Scientist: A proline, the second of two in a row, marks a loop at this site on 7,8-dihydroneopterin aldolase from Flavobacteriales. The target sequence is: MGIIRVSGITVYAYHGCLEEESLIGSEYRVDVSLHCDFSSAAASDKLDETIDYVRVHEIVREQMAVRSKLLEHVGRRIIEATKAEFNMLKQVTVQVAKINPPINGMAREVSIEITG

The starting design, a 94-residue minibinder, is: GLTKTAADFGTDEEWQGYLKSQMAQAAVSAMKQLRAREKREGPSPELEAKMARALEVYKQARRKLTEIKNDPNIDKAEADREINALYDQLAALV

Backbone model:
Amino acid sequence: MGIIRVSGITVYAYHGCLEEESLIGSEYRVDVSLHCDFSSAAASDKLDETIDYVRVHEIVREQMAVRSKLLEHVGRRIIEATKAEFNMLKQVTVQVAKINPPINGMAREVSIEITG
Amino acid sequence: GLTKTAADFGTDEEWQGYLKSQMAQAAVSAMKQLRAREKREGPSPELEAKMARALEVYKQARRKLTEIKNDPNIDKAEADREINALYDQLAALV
């Protein structure tokens, strides 16, 4: 049992409950941890026996391009899309962080983490 | 105008984060006020133009903030002045 991490995925997206956020947008960071048994790939050195992390990166970008009001919702969509494409996945953890959010006060980010 | 400059921060990351957050807040605030006015007065070409201008000014700010991030030799005082000017342009729309 192992973990594949695709970390620091930066994307500009338009999530948020305020309608103005859907026009203005924000920078986001997404981190994905993929729990699966890749012992076969580790032994064989065969790419098709593990998770294609380039494709995981693409899935994240595709899901972040579809606006959600809640970060929890887009996080859930990333989990569902990833698990639907890679049957060997046992568990997926996703962190979605809105960077330098448009709030009064100093906050470097607002983030959620969801496991499914 | 903005109340802090690069000199008020211990790192460039903190300074750049401040600029990004303040510009996003100013843009969201300007749009909220213009949309609230539209609800009270009804739509107009003037309000539509101001909202489009707010988005354009914010787009210019995003481009400048990217330049600031990517240039380790940037003149921080000049960068502060340029971002402050964009901030003031957003504030002037409301």
């Amino acid at each position: 049992m192992g973990i594949i991490r695709v970390s620091g995925i930066t994307v500009y997206a338009y999530h948020g409950c305020l309608e103005e956020e859907s026009l203005i947008g924000s920078e986001y960071r997404v981190d994905v941890s993929l729990h699966c048994d890749f012992s076969s790939a580790a032994a064989s050195d065969k790419l098709d026996e593990t998770i294609d992390y380039v494709r995981v990166h693409e899935i994240v970008r595709e899901q972040m391009a579809v606006r959600s009001k809640l970060l929890e919702h887009v996080g859930r969509r990333i989990i569902e899309a990833t698990k639907a494409e890679f049957n060997m996945l046992k568990q997926v953890t996703v962190q979605v962080a809105k960077i330098n959010p448009p709030i009064n006060g100093m906050a470097r980010e607002v983030s959620i983490e969801i496991t499914g | 105008g903005l109340t802090k400059t690069a000199a008020d921060f211990g790192t460039d990351e903190e300074w750049q984060g401040y600029l990004k957050s303040q510009m996003a807040q100013a843009a969201v605030s300007a749009m909220k006020q213009l949309r609230a006015r539209e609800k009270r007065e009804g739509p107009s070409p003037e309000l539509e133009a101001k909202m489009a201008r707010a988005l354009e000014v914010y787009k210019q700010a995003r481009r400048k903030l990217t330049e600031i991030k990517n240039d380790p030799n940037i003149d921080k005082a000049e960068a502060d002045r340029e971002i402050n000017a964009l901030y003031d342009q957003l504030a002037a729309l409301v």

Colleague: Every structure and binding effect here, however plausible, is computed rather than measured. That proline is the target's P102. The binder's first helix runs across its loop and on to a target helix bearing E19, E20, L23 and I24. The binder's second helix reaches L23, I24 and the strand residue Y12.

Scientist: After K20L/S21T/R62W, does the binder attach better?

Colleague: No, it is predicted to attach less well. In the first helix, L20 gives up lysine's salt bridge to the target's E27, and T21 hydrogen-bonds to the target's N100 instead of the P101 backbone. In the second, W62 meets the target's Y12 as arginine did. No single cause is isolated.

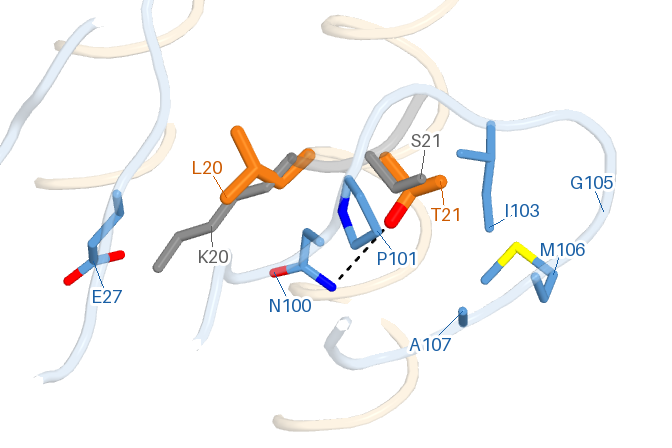
Binder mutations S21T and K20L near the target's E27, N100 and P101, with old side chains gray, new ones orange and target residues blue. Only one of the repeated predictions is pictured each time, with dashes for its possible hydrogen bonds; the text follows the consensus of the predictions, so the two can differ.

Scientist: If I introduce Y18W/Q25K/R62Q, does binding go down?

Colleague: Yes, it is expected to drop. The original residues rest on the target's M106, P102 and Y12, respectively. The mutant has no reliable placement, so its contacts offer no explanation.

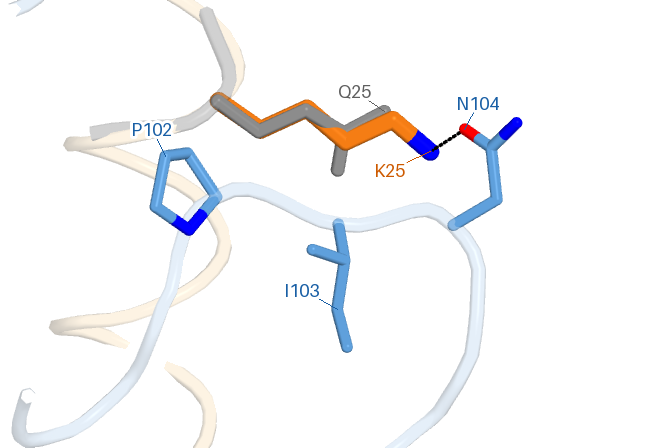
Q25K beside the target's P102, I103 and N104.

Scientist: Say whether Q25N alone raises binding.

Colleague: It doesn't; predicted binding is flat. The shorter amide, on the first helix, still lies against the target's P102, so glutamine's extra length seems unnecessary.

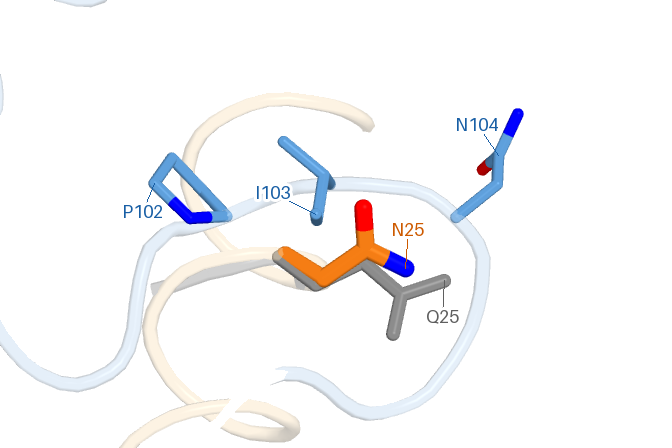
Q25N with the target's P102, I103 and N104.

Scientist: What is the expected outcome of R62S relative to the running best?

Colleague: Likely comparable. Serine leaves the target's Y12, and the binder's K20 also loses its salt bridge to E27. Neither contact appears essential here.

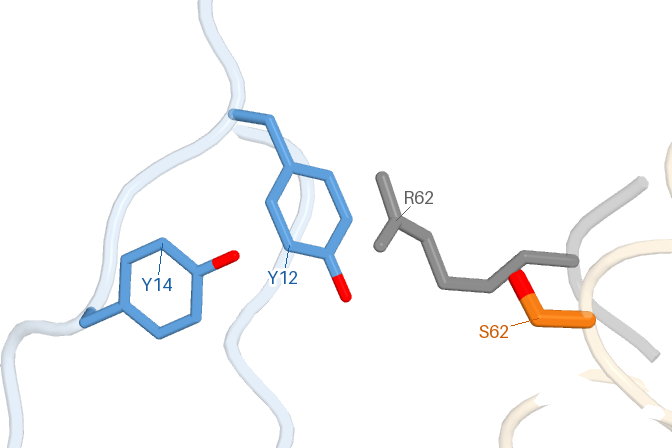
R62S near the target's Y12 and Y14.

Scientist: Does G17A/Q25F/K32Y, all in the first helix, make a weaker binder?

Colleague: No, modelled binding is about unchanged. The binder shifts, and F25 spreads over the target's N100, P101 and P102, as rings often do against prolines. But A17 has no lasting contact, and Y32 only grazes the target's L18, whereas lysine lay on E20. Gains and losses may cancel.

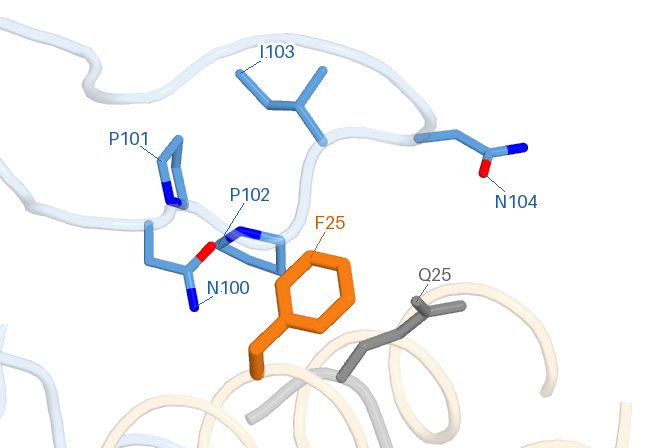
Q25F by the target's loop from N100 to N104.

Scientist: Does V28G/R35K/Y58S improve binding?

Colleague: No, the prediction is far worse, with no dependable bound arrangement. The binder's V28 and Y58, one from each helix, covered the target's I24, while R35 paired with E19 and E20. Glycine and serine plausibly strip away that nonpolar cover, and glycine also tends to loosen helices.

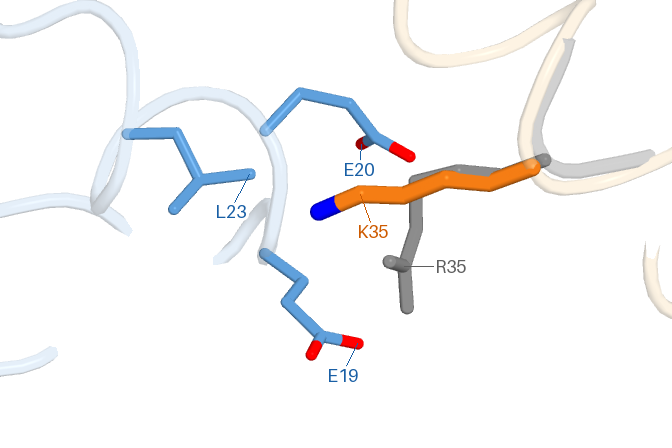
R35K near the target's E19, E20 and L23, with the mutant laid onto the earlier design's pose.

Scientist: With L55Q, does it attach better?

Colleague: No, about as before in the prediction. Leucine in the second helix rested on the target's L23, and polar glutamine only brushes it, suggesting that this contact contributes little.

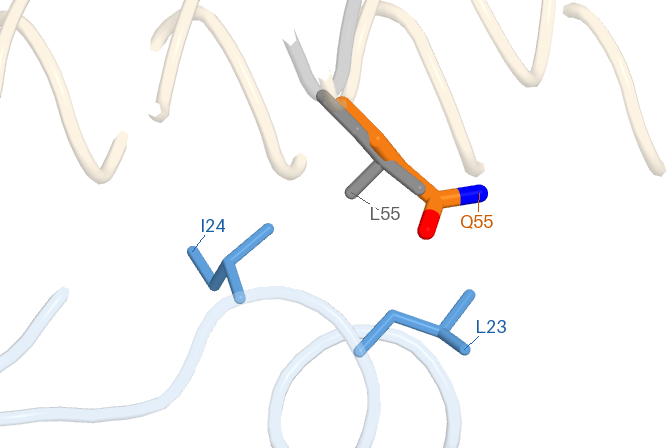
L55Q beside the target's L23 and I24.

Scientist: So if I introduce Q25N/L55I/Y58H, does binding go down?

Colleague: No, it is predicted to go up, and this becomes the running best. The new residues keep the old target partners: P102, L23 and I24, respectively. The binder's M31 now reaches L23, while A27 and V28 leave I24. Q25N alone was neutral, which points toward the second helix, but the contacts don't explain the gain.

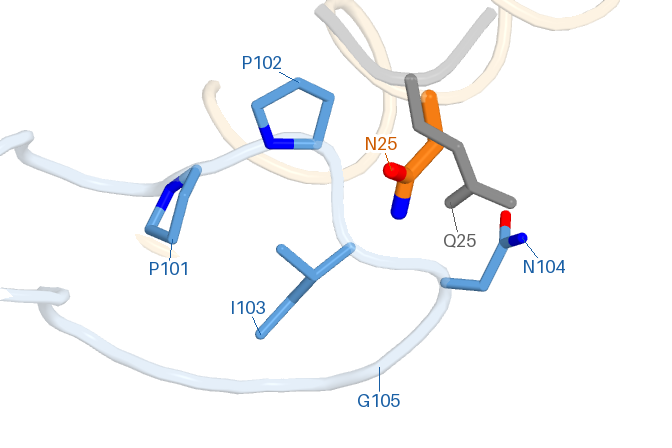
Q25N along the target's loop from P101 to G105.

Scientist: On that new design, say whether K32E/H58D/R62K raises binding.

Colleague: It doesn't; it lowers predicted binding sharply, and the docking becomes uncertain. The old residues touched the target's L18, E20, I24 and Y12. E32 would put an acid beside the acidic E20, and D58 a charge against nonpolar I24. Either could be costly.

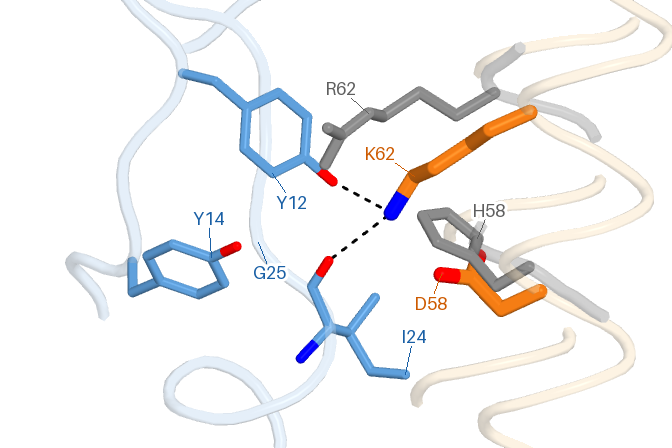
R62K and H58D near the target's Y12, Y14 and I24.

Scientist: What do you expect from K20Y/R35Q/R62N against the running best?

Colleague: Likely impaired binding. The binder moves, Y20 settles on the target's N100 and G105, and N62 leaves Y12. The salt bridges from positions 20 and 35 disappear, and Q35 merely skims the target's L23. Losing these contacts together may be the trouble.

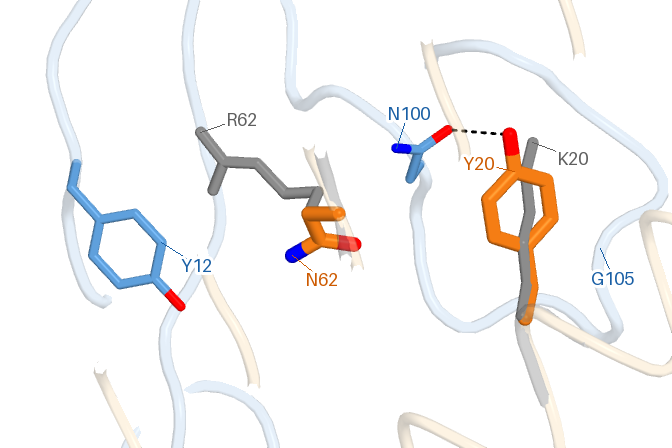
K20Y and R62N with the target's Y12, N100 and G105, with the old binder laid onto the new pose.

Scientist: Is E13Q/K20Y/V28Y a weaker binder?

Colleague: No, computed binding is much the same. Position 13, early in the first helix, stays off the interface. Y20 swaps the salt bridge for hydrogen bonds to the target's E27 and I99 backbones. Y28 keeps valine's target partners, E20 and P102, adds E21 and I24, and hydrogen-bonds to S26. Large rings fit, but contacts elsewhere lapse, including the binder's Y18 on M106.

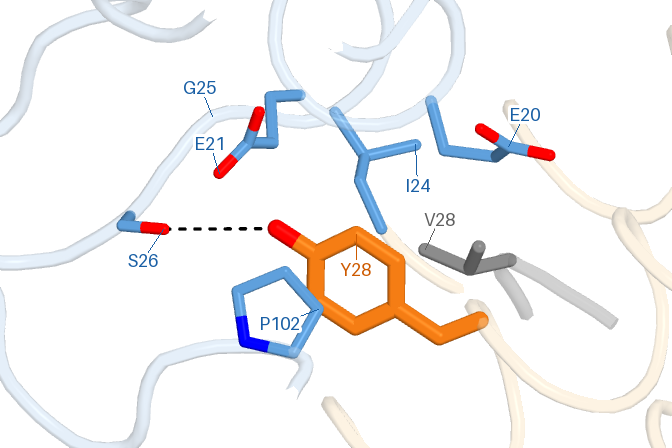
V28Y among the target's E20, E21, I24, S26 and P102.

Scientist: Does K20G/S21Y/K32R improve binding?

Colleague: No, it makes predicted binding worse. Y21 hydrogen-bonds to the target's I103 and G105 backbones, where serine only grazed the loop, and R32 stays on E20. But G20 loses the E27 bridge and most of its contact with N100, and may destabilize the helix.

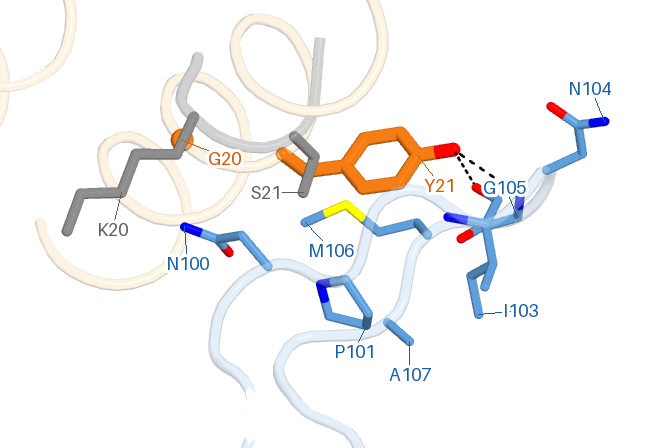
S21Y and K20G beside the target's loop from N100 to A107.

Scientist: After E13S/S21A/R62A, does it attach better?

Colleague: No, it is predicted to attach far less well, with no trustworthy placement. That is hard to explain: the binder's E13 had no steady partner, S21 only skimmed the loop, and R62 was dispensable in the starting design.

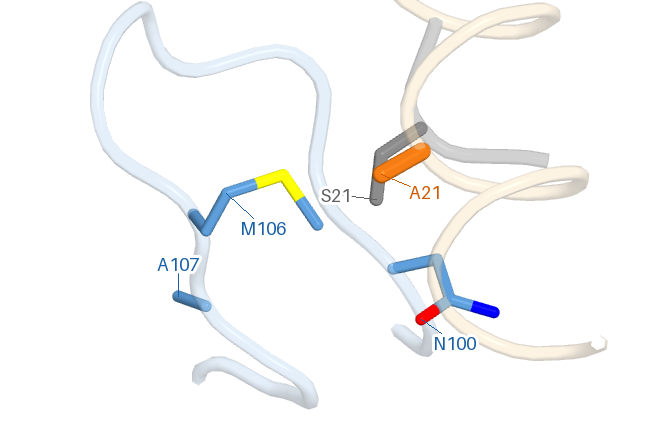
S21A near the target's N100, M106 and A107.

Scientist: If I introduce R35L, does binding go down?

Colleague: No, it goes up in the model, giving a new running best. Arginine formed salt bridges with the target's E19 and E20. Leucine lies against both and reaches L23, while the binder's A27 and V28 return to I24. Exposed salt bridges often gain little over hydration, so nonpolar packing probably serves better here.

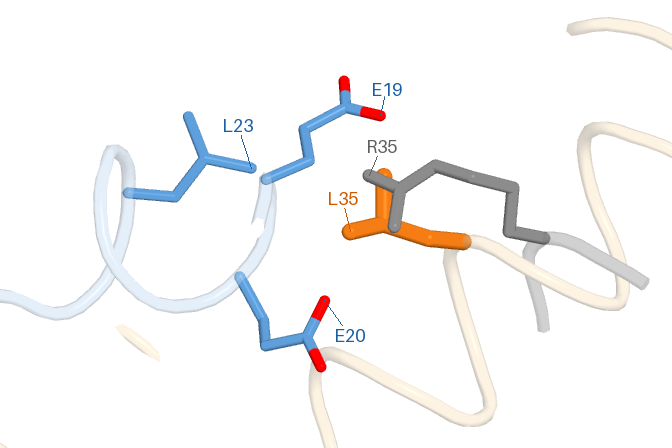
R35L with the target's E19, E20 and L23.

Scientist: Say whether K32R/H58Q/R62K raises binding from there.

Colleague: It doesn't; predicted binding falls. R32 and K62 keep their target partners, E20 and Y12. In the running best, H58 hydrogen-bonds to the target's Y12 and rests on I24, but glutamine hardly reaches either, making it the likeliest cause.

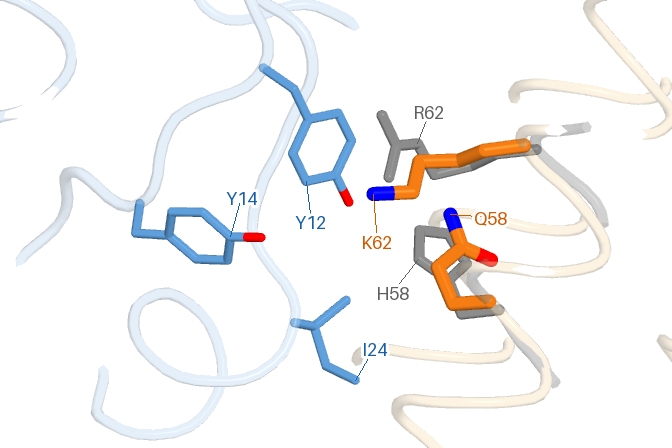
H58Q and R62K by the target's Y12, Y14 and I24.

Scientist: How should K20D/A27I/H58F compare with the running best?

Colleague: It likely binds less well. I27 and F58 keep contact with the target's I24, but phenylalanine cannot make histidine's hydrogen bond to Y12. D20 hydrogen-bonds to the target's N100, yet replaces a salt bridge to E27 with a like charge. Either change could contribute.

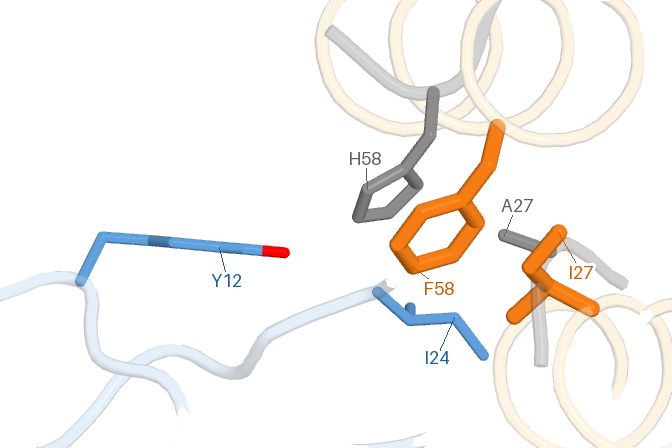
H58F and A27I near the target's Y12 and I24.

Scientist: Does N25H/K32G/L35A make a weaker binder?

Colleague: Yes, much weaker by prediction. H25 contacts more of the target's loop, P102 to N104. However, G32 offers only a backbone hydrogen bond to the target's E20, and A35 loses nearly all of leucine's packing. Removing those side chains probably outweighs any gain.

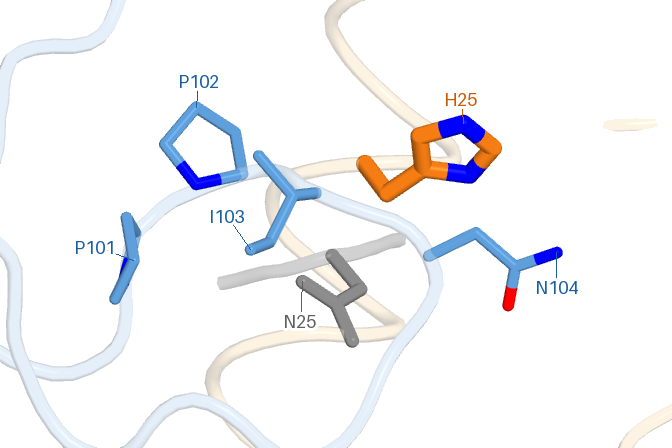
N25H beside the target's loop from P101 to N104.

Scientist: Does G17S/Q22M/K32R improve binding?

Colleague: Yes, in the prediction, and it becomes the running best. First-helix positions 17 and 22 had no steady partners. Now S17 hydrogen-bonds to the target's N100, M22 brushes M106, and R32 adds a salt bridge to E20. K32R also appeared in mutants that fared worse, so the credit stays with the combination.

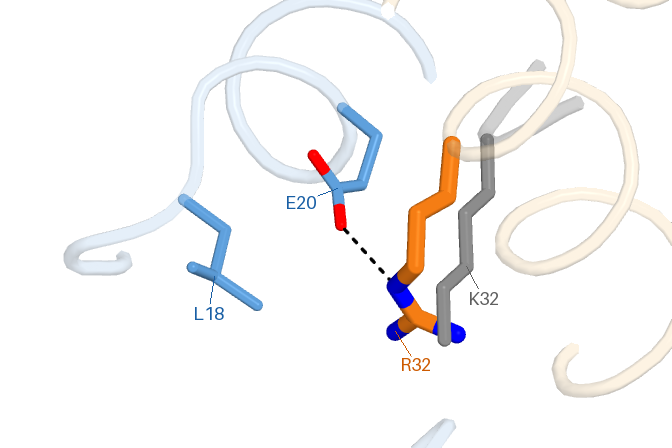
K32R near the target's L18 and E20.

Scientist: Which design is best overall?

Colleague: That one, carrying G17S/Q22M/Q25N/K32R/R35L/L55I/Y58H. Its interface is confidently modelled, and its predicted binding is far better than the start's. Its sequence is: GLTKTAADFGTDEEWQSYLKSMMANAAVSAMRQLLAREKREGPSPELEAKMARAIEVHKQARRKLTEIKNDPNIDKAEADREINALYDQLAALV

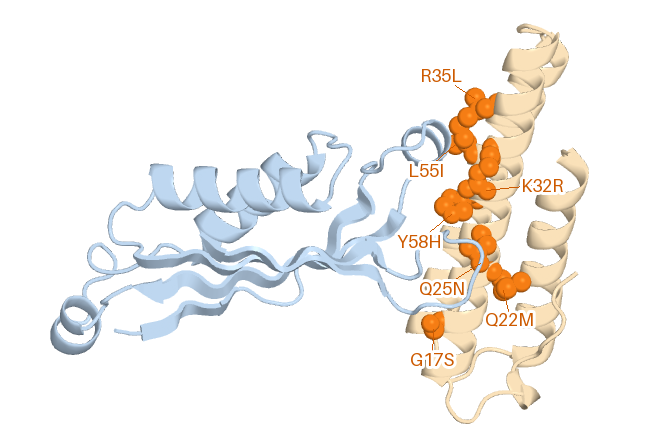
The whole final complex, with the target pale blue, the binder pale orange and side chains that differ from the start as orange spheres.

Scientist: What does this target want from a binder?

Colleague: The predictions favor nonpolar cover over the target's L23, I24 and the stems of E19 and E20, supplied by the binder's A27, V28, M31 and L35. Only leucine at 35 improved predicted binding as a lone mutation. They also favor a positive residue at 32 facing the target's E20, and histidine at 58 between its I24 and Y12.

Along the target's loop, the best design uses small polar side chains: the binder's S17 and S21 hydrogen-bond to N100, and N25 to the backbone from I103 to G105. Its A24 and V28 rest on P102, Y18 on M106, and K20 on N100.

Mostly on the evidence of combined mutations, the predictions argue against acids at binder positions 20, 32 and 58, and against shrinking 20, 28, 32, 35 or 58 to glycine, alanine or serine. Bulkier residues add contacts without necessarily improving predicted binding.